# Substitutions in a helical minibinder against MraZ

The target was the transcriptional regulator MraZ from Gammaproteobacteria: MFRGISKASLDDRGRFAMPARFRDALKSRSDGKLVITIDRQDKCLLLYPDAEWTAVENRLEQLSNLRPAVRQLQRMLVGFATDVELDSNARVLIPPILRRYAEIDRTVMVMGQPNKLELWSEDVLNAEMPLWRSQGNEAFESLKELAEVQLADIRL

The starting minibinder had 64 residues: MSEYVRLLAESVELLRIERREGRREEFEEELRAAQHFVSGLRPYLGHDPDFQRAERELEEVAAQ

Here is the predicted structure of the unmutated complex.
């Protein structure tokens, strides 16, 4: 499990030093072999340990057999996926076209998720976080309006 | 034009600049990434005229 957010600088070639808090977990899960792809919903990049990516691919394949829309998602995520790895200095290259997609320039925000890392532009992340709070509040209020269940039992 | 076709067109322009300025390592990295993206996009956009143009331009700059 990856936790927290760290800021890192990109070098002139588009490599960043993997924050120390994530290095041990990445080496133990995949020996530093990673897969980078785009996120379709948010303007960020997804960085998976290779073993976790295999699980994602398998899950998408299973779901795509049941639903055509999942097949389109599978094609997009897999089609943009690129193998990358930690070098001997624990750095990772972000491919140039992906940097432009996510608007990542001199700095990258590395955010931990249960099975992957997210790579964000600092500016894009700062712009998105207020929207996430607003959307969460709206979803919660919608649940209160639809539910006849006592809301005192819902913990946020 | 889809955002992905625009990204490819930008890659072609950057490749031309990088070749002209003798930035060989940057050119090779940009080219490899763009070619990978074309492969991923072709099943979805292969019939799109703007994508086809970007693909041809990428092939041309790669061949120089």

The site on MraZ combined a hydrophobic patch, including Ile38, Met76, Phe80, Ile97, Leu98 and Tyr101, with basic residues such as Arg13, Lys43 and Arg100. The binder covered the patch with Tyr4 and Leu7 from its first helix and Phe37, Leu41 and Tyr44 from its second, while its glutamates paired with the positive charges.

All structures and outcomes here were computed, and none of the binders was made or assayed. Each step was compared with the parent sequence, meaning the best design up to that point.

## Step 1: Glu3→Asp/Phe37→Arg

Glu3→Asp/Phe37→Arg was predicted to impair binding and was discarded. In the parent sequence, Glu3 formed a salt bridge with target Lys43, and Phe37 lay against target Phe80, Ile97 and Leu98. The variant could not be placed reliably. Burying a charged arginine among those nonpolar residues would probably be costly, although this step alone did not separate the two substitutions.

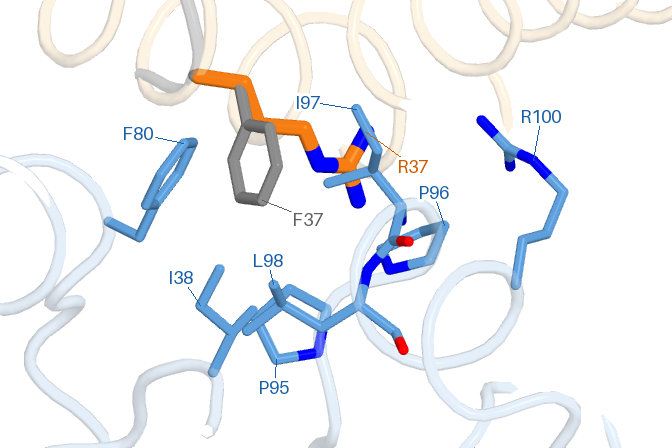
Phe37→Arg laid onto the parent pose near MraZ Phe80, Ile97 and Leu98, with the old side chain gray, the new one orange and target residues blue. Only one of the repeated predictions is pictured each time, with dashes for its possible hydrogen bonds; the text follows the consensus of the predictions, so the two can differ.

## Step 2: Leu7→Ile

Leu7→Ile was computed to be unfavorable, so leucine stayed. From the first helix, Leu7 touched target Ile97, Arg100 and Tyr101 and made a backbone hydrogen bond to Arg100. The isoleucine variant had no dependable pose. Because the two side chains match in size but branch differently, the result suggested that shape mattered here as well as hydrophobicity.

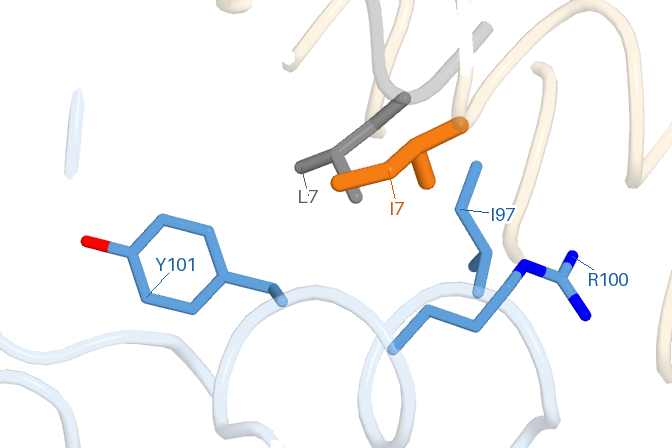
Leu7→Ile beside target Ile97, Arg100 and Tyr101.

## Step 3: Glu3→Asp

On its own, Glu3→Asp was predicted to be neutral and was not adopted. Glutamate had reached target Lys43 and Tyr101, whereas aspartate, one methylene shorter, held no lasting contact. Those interactions therefore seemed dispensable, which pointed to Phe37→Arg as the likely source of harm in step 1.

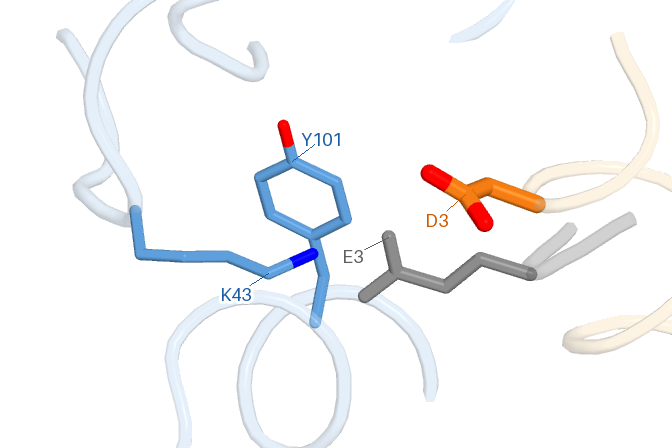
Glu3→Asp with target Lys43 and Tyr101.

## Step 4: Leu7→Glu/Leu41→Ile

The pair Leu7→Glu/Leu41→Ile was predicted to be deleterious, and both leucines were retained. Binder Leu7 had rested on target Ile97 and Tyr101, and Leu41 on target Phe80. The new contacts were uncertain, but a carboxylate would be a poor replacement for a packed leucine, and a β-branched residue might also have disturbed the second helix.

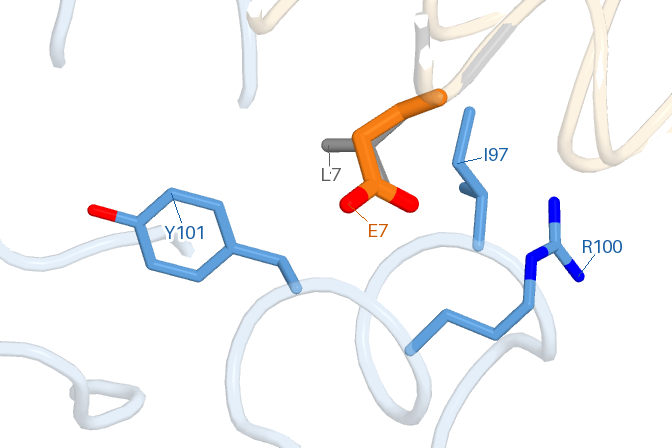
Leu7→Glu superimposed on the parent pose, with target Ile97, Arg100 and Tyr101.

## Step 5: Ala33→Tyr

Ala33→Tyr left predicted binding about the same and was not carried forward. Alanine, in the second helix, only grazed target Pro95, Pro96 and Ile97. Tyrosine spread across target Thr82, Leu93 and both prolines, but binder Leu7 lost its backbone hydrogen bond to target Arg100, and binder Glu30 its contact with Pro96. The gains and losses may have cancelled.

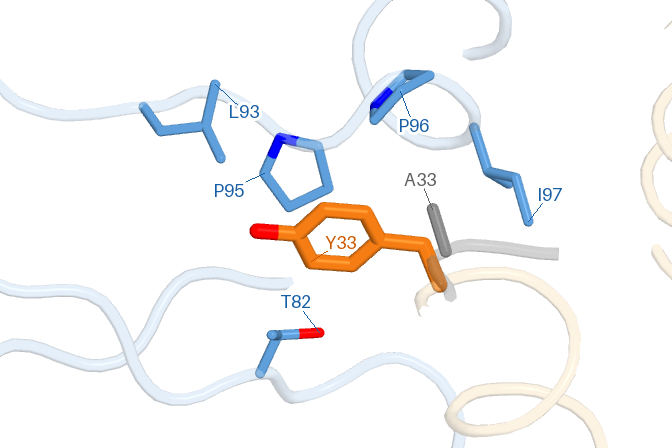
Ala33→Tyr among target Thr82, Leu93, Pro95, Pro96 and Ile97.

## Step 6: Glu30→Lys/Ala33→Leu

Together, Glu30→Lys/Ala33→Leu were computed to be unfavorable and were dropped. Binder Glu30 had touched target Pro96 and formed a salt bridge with Arg100. No trustworthy model of the variant complex emerged. Lysine would have set one positive charge against another, a plausible penalty, though the bulkier residue at position 33 could have contributed.

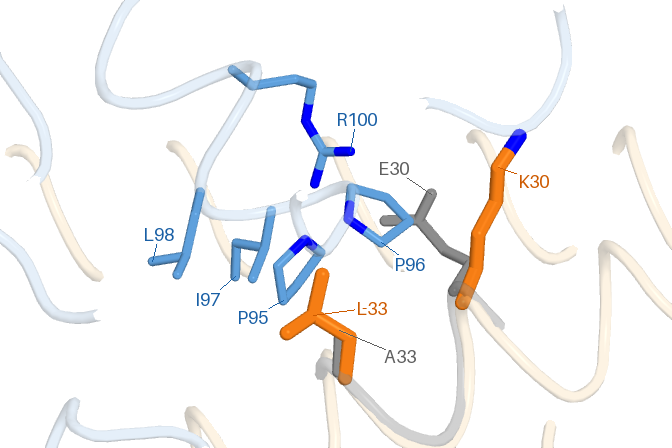
Glu30→Lys/Ala33→Leu laid onto the parent pose near target Pro95, Pro96, Ile97 and Arg100.

## Step 7: Leu8→Trp/Phe37→Tyr

Leu8→Trp/Phe37→Tyr was predicted to impair binding, leaving the parent sequence unchanged. Binder Leu8 had only brushed target Ile97, while Phe37 sat within the hydrophobic patch. The variant's placement was unresolved. Either the bulk of tryptophan or a tyrosine hydroxyl pressed toward target Phe80 and Leu98 might have spoiled the fit.

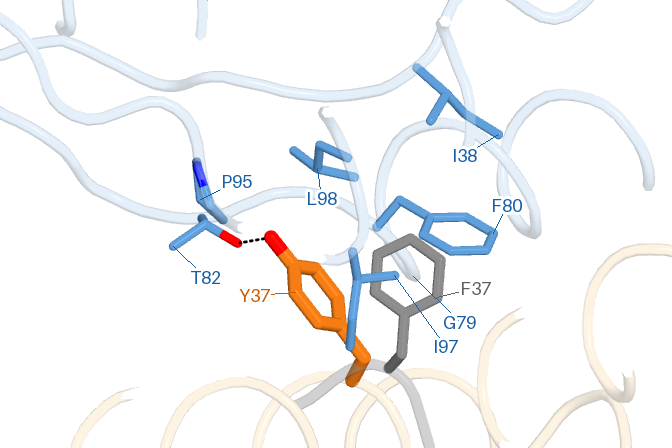
Phe37→Tyr with target Phe80, Ile97, Leu98 and their neighbors.

## Step 8: Glu3→Lys/Glu30→Lys

The double charge reversal Glu3→Lys/Glu30→Lys was predicted to be deleterious and was set aside. The glutamates had paired with target Lys43 and Arg100, respectively, and the variant found no convincing pose. Repulsion from this basic surface was a reasonable explanation, consistent with step 6, but Glu30→Lys was never examined alone.

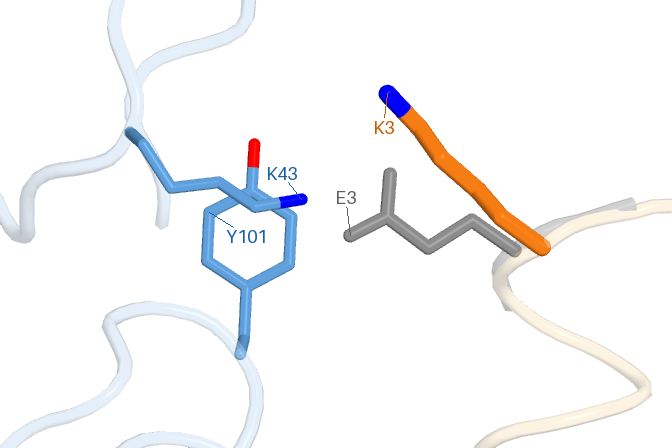
Glu3→Lys overlaid on the parent pose beside target Lys43 and Tyr101.

## Step 9: Glu29→Asp/Ala33→Ser

Glu29→Asp/Ala33→Ser was predicted to improve binding, and the variant became the parent sequence. In the second helix, Asp29 preserved the salt bridge with target Arg13. Ser33 settled against target Pro96 and hydrogen-bonded to the backbone of Ile97, where alanine had made only glancing contact. A small hydroxyl can satisfy a backbone group without needing much room, which may explain the gain, although the two substitutions were not separated.

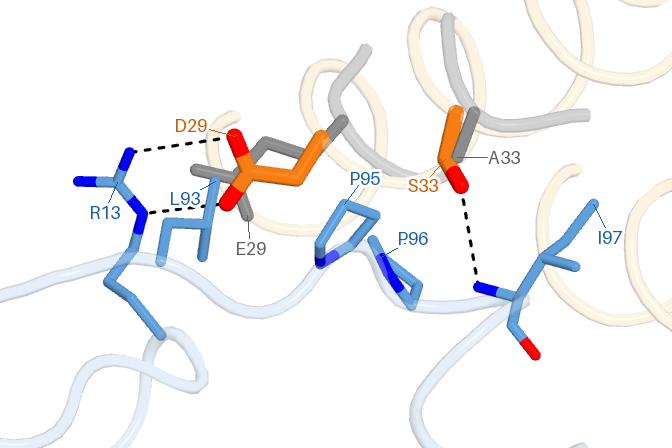
Glu29→Asp/Ala33→Ser with target Arg13, Pro95, Pro96 and Ile97.

## Step 10: Tyr4→Ile/Leu7→Glu

Tyr4→Ile/Leu7→Glu was computed to be strongly unfavorable and was rejected. In the parent sequence, Tyr4 lay on target Ile38 and Phe80, and Leu7 on target Ile97 and Tyr101. The variant could not be positioned with confidence. Changing both residues, one helical turn apart, probably removed much of the first helix's nonpolar anchoring.

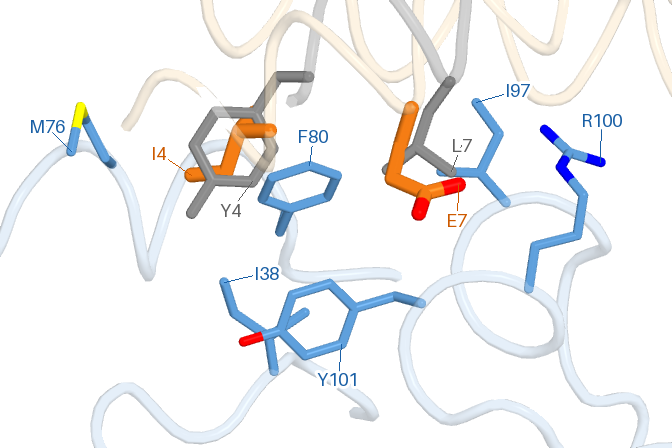
Tyr4→Ile/Leu7→Glu near target Ile38, Phe80, Ile97 and Tyr101.

## Step 11: Leu14→Gln/Glu25→Tyr

The combination Leu14→Gln/Glu25→Tyr was predicted to be deleterious and was not kept. Tyr25 leaned on target Arg13, which Glu25 had scarcely reached in the parent sequence. However, Gln14 gave up most of leucine's contact with target Arg100, and binder Leu7, Glu10 and Ser11 all lost their polar bonds to that arginine. Disruption of this network apparently outweighed the added aromatic contact.

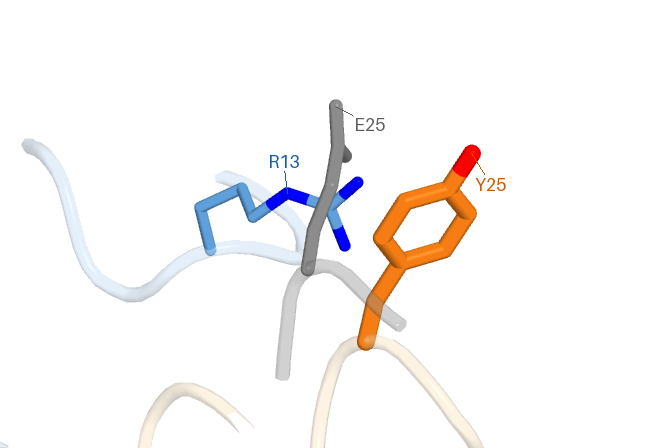
Glu25→Tyr next to target Arg13.

## Step 12: Tyr44→Glu

Tyr44→Glu was computed to be strongly favorable and entered the parent sequence. Tyrosine, in the second helix, had rested against target Arg75, whereas glutamate formed a salt bridge with target Arg40. Binder Tyr4 also gained packing and a hydrogen bond with Arg40, and binder Leu8 closed onto target Ile97.

Engaging one arginine from both helices probably accounted for the improvement. It came despite two losses: the contact of binder Glu3 with target Tyr101, and the backbone hydrogen bond from binder Leu7 to target Arg100.

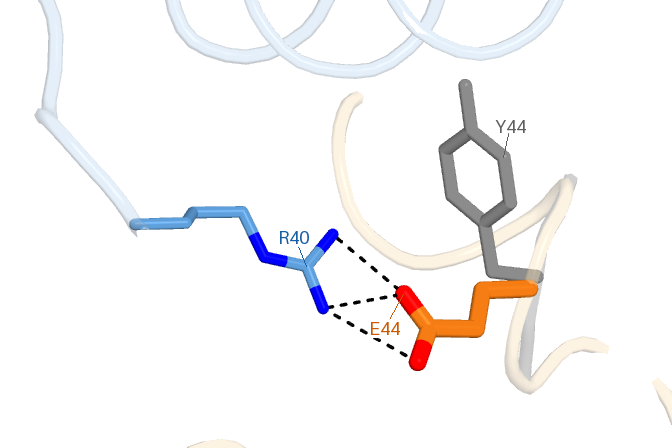
Tyr44→Glu beside target Arg40, with the previous binder laid onto the new pose.

## Step 13: Leu41→Gln

Leu41→Gln was predicted to impair binding, so leucine remained. Both side chains touched target Phe80. With glutamine, though, binder Tyr4 left target Arg40 for Phe80, and binder Leu8 lost target Ile97, while the two contacts lost in step 12 returned. A polar amide was probably a poorer partner for the aromatic ring and may have shifted the binder's seating.

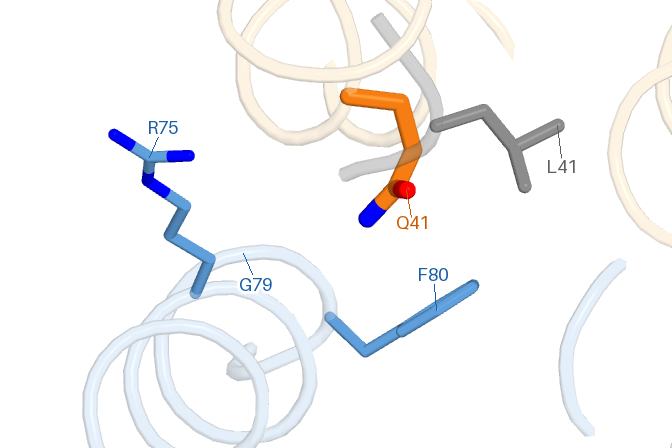
Leu41→Gln with target Arg75, Gly79 and Phe80.

## Step 14: Glu44→Phe

Glu44→Phe was computed to be unfavorable, and glutamate was retained. Phenylalanine exchanged the salt bridge with target Arg40 for packing against Arg75 and Met76. Binder Tyr4 again lost Arg40, this time gaining target Met76. Both aromatic residues tried at position 44 thus fared worse than glutamate, supporting the inference that the charge pair was worth more than their packing.

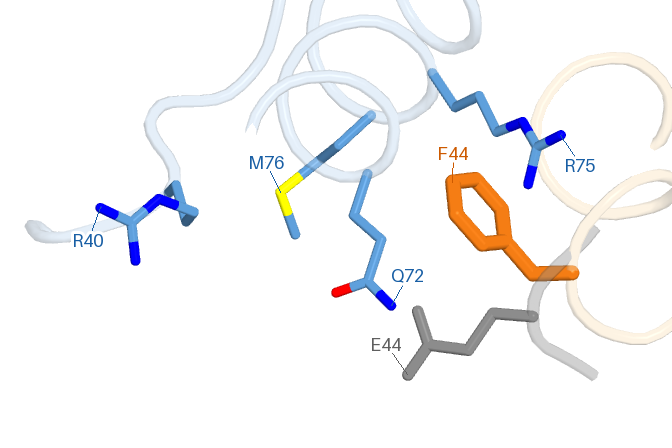
Glu44→Phe among target Arg40, Gln72, Arg75 and Met76.

## Step 15: Glu3→Pro/Gly40→Ala

Glu3→Pro/Gly40→Ala was predicted to be deleterious and was discarded. Proline lost the salt bridge with target Lys43, while Ala40 sat more firmly on target Gly79 and Phe80 than glycine had. Binder His36 traded contact with target Thr82 for a hydrogen bond to the Gly79 backbone, and binder Tyr4 and Leu8 lost packing on target Arg40 and Ile97. The added methyl may have displaced the second helix, or proline may have altered the start of the first.

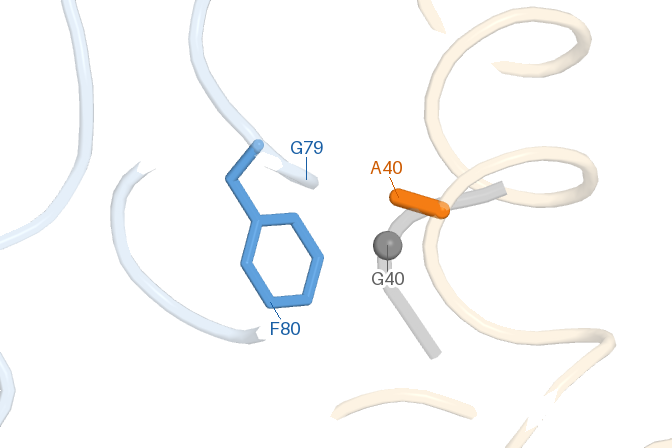
Gly40→Ala facing target Gly79 and Phe80.

## Step 16: Glu3→Gln/Glu25→Gln

Glu3→Gln/Glu25→Gln was predicted to be beneficial, and both substitutions joined the parent sequence. Gln3 replaced the salt bridge to target Lys43 with a hydrogen bond, and Gln25 lay against target Arg13 as glutamate had. Binder Leu7 recovered its backbone hydrogen bond to target Arg100, while binder Leu8 slipped off target Ile97. These modest changes did not clearly explain the gain, and neither glutamine could be credited alone.

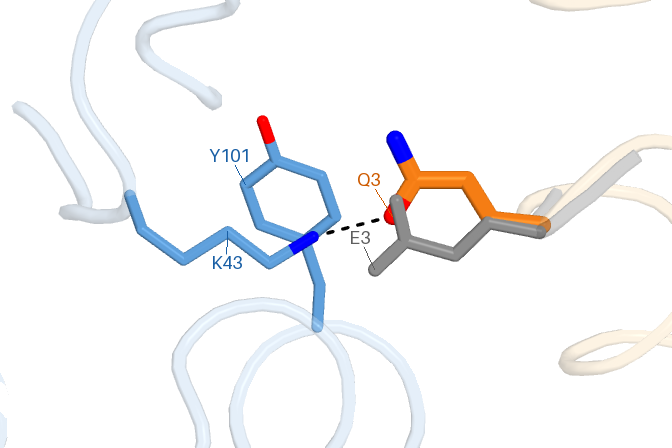
Glu3→Gln with target Lys43 and Tyr101.

## Step 17: Tyr4→Val

Tyr4→Val was predicted to impair binding severely, and tyrosine stayed. Tyr4 had hydrogen-bonded to target Arg40 and packed against both Arg40 and Tyr101, whereas valine touched target Met76 and Phe80. Binder Glu44 gained a salt bridge with target Arg75, and binder Ser33 shifted its packing from target Pro95 and Ile97 to Pro96. Losing tyrosine's reach and hydroxyl seemed to rearrange the interface well beyond position 4.

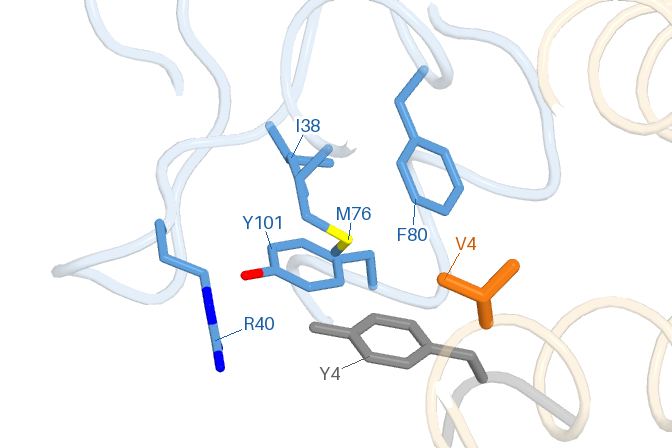
Tyr4→Val among target Ile38, Arg40, Met76, Phe80 and Tyr101.

## The final design

The best design came from step 16 and carried Glu3→Gln/Glu25→Gln/Glu29→Asp/Ala33→Ser/Tyr44→Glu. It was predicted to bind far better than the starting minibinder, and its interface was modelled with confidence.

Its sequence was: MSQYVRLLAESVELLRIERREGRRQEFEDELRSAQHFVSGLRPELGHDPDFQRAERELEEVAAQ

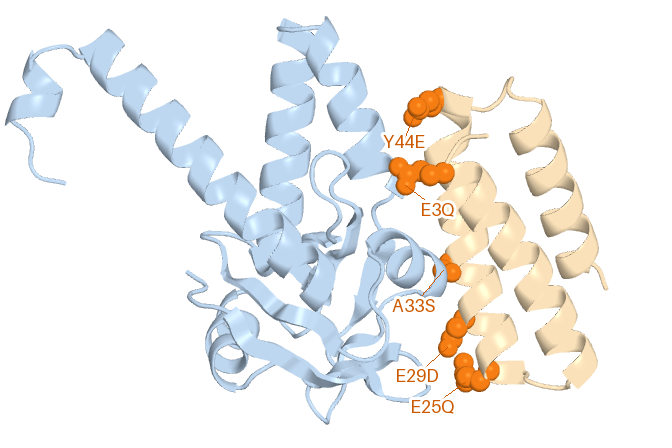
The final complex, with MraZ pale blue, the binder pale orange and the side chains that differ from the start shown as orange spheres.

## What MraZ wants from a binder

The predictions favored a nonpolar center made of binder Leu7, Phe37 and Leu41, covering target Phe80, Ile97, Leu98 and Tyr101. Beside it, they favored tyrosine at binder position 4 and glutamate at 44, which together held target Arg40. The largest effects of single substitutions occurred at these two positions.

Around that center, the preferred design surrounded target Arg100 with binder Leu7, Glu10, Ser11, Leu14 and Glu30, and met target Arg13 with an acid at position 29. Serine at 33 bonded to the target backbone, and neutral glutamines served at 3 and 25, although these preferences emerged from paired substitutions. A basic target thus did not call for an acid at every nearby position.

The predictions argued against isoleucine at binder position 7, glutamine at 41, valine at 4 and aromatic residues at 44. Less directly, they disfavored charge at 7 or 37 and lysine at 30. Extra packing from a larger side chain brought no predicted benefit when it came with lost bonds to target Arg40 or Arg100.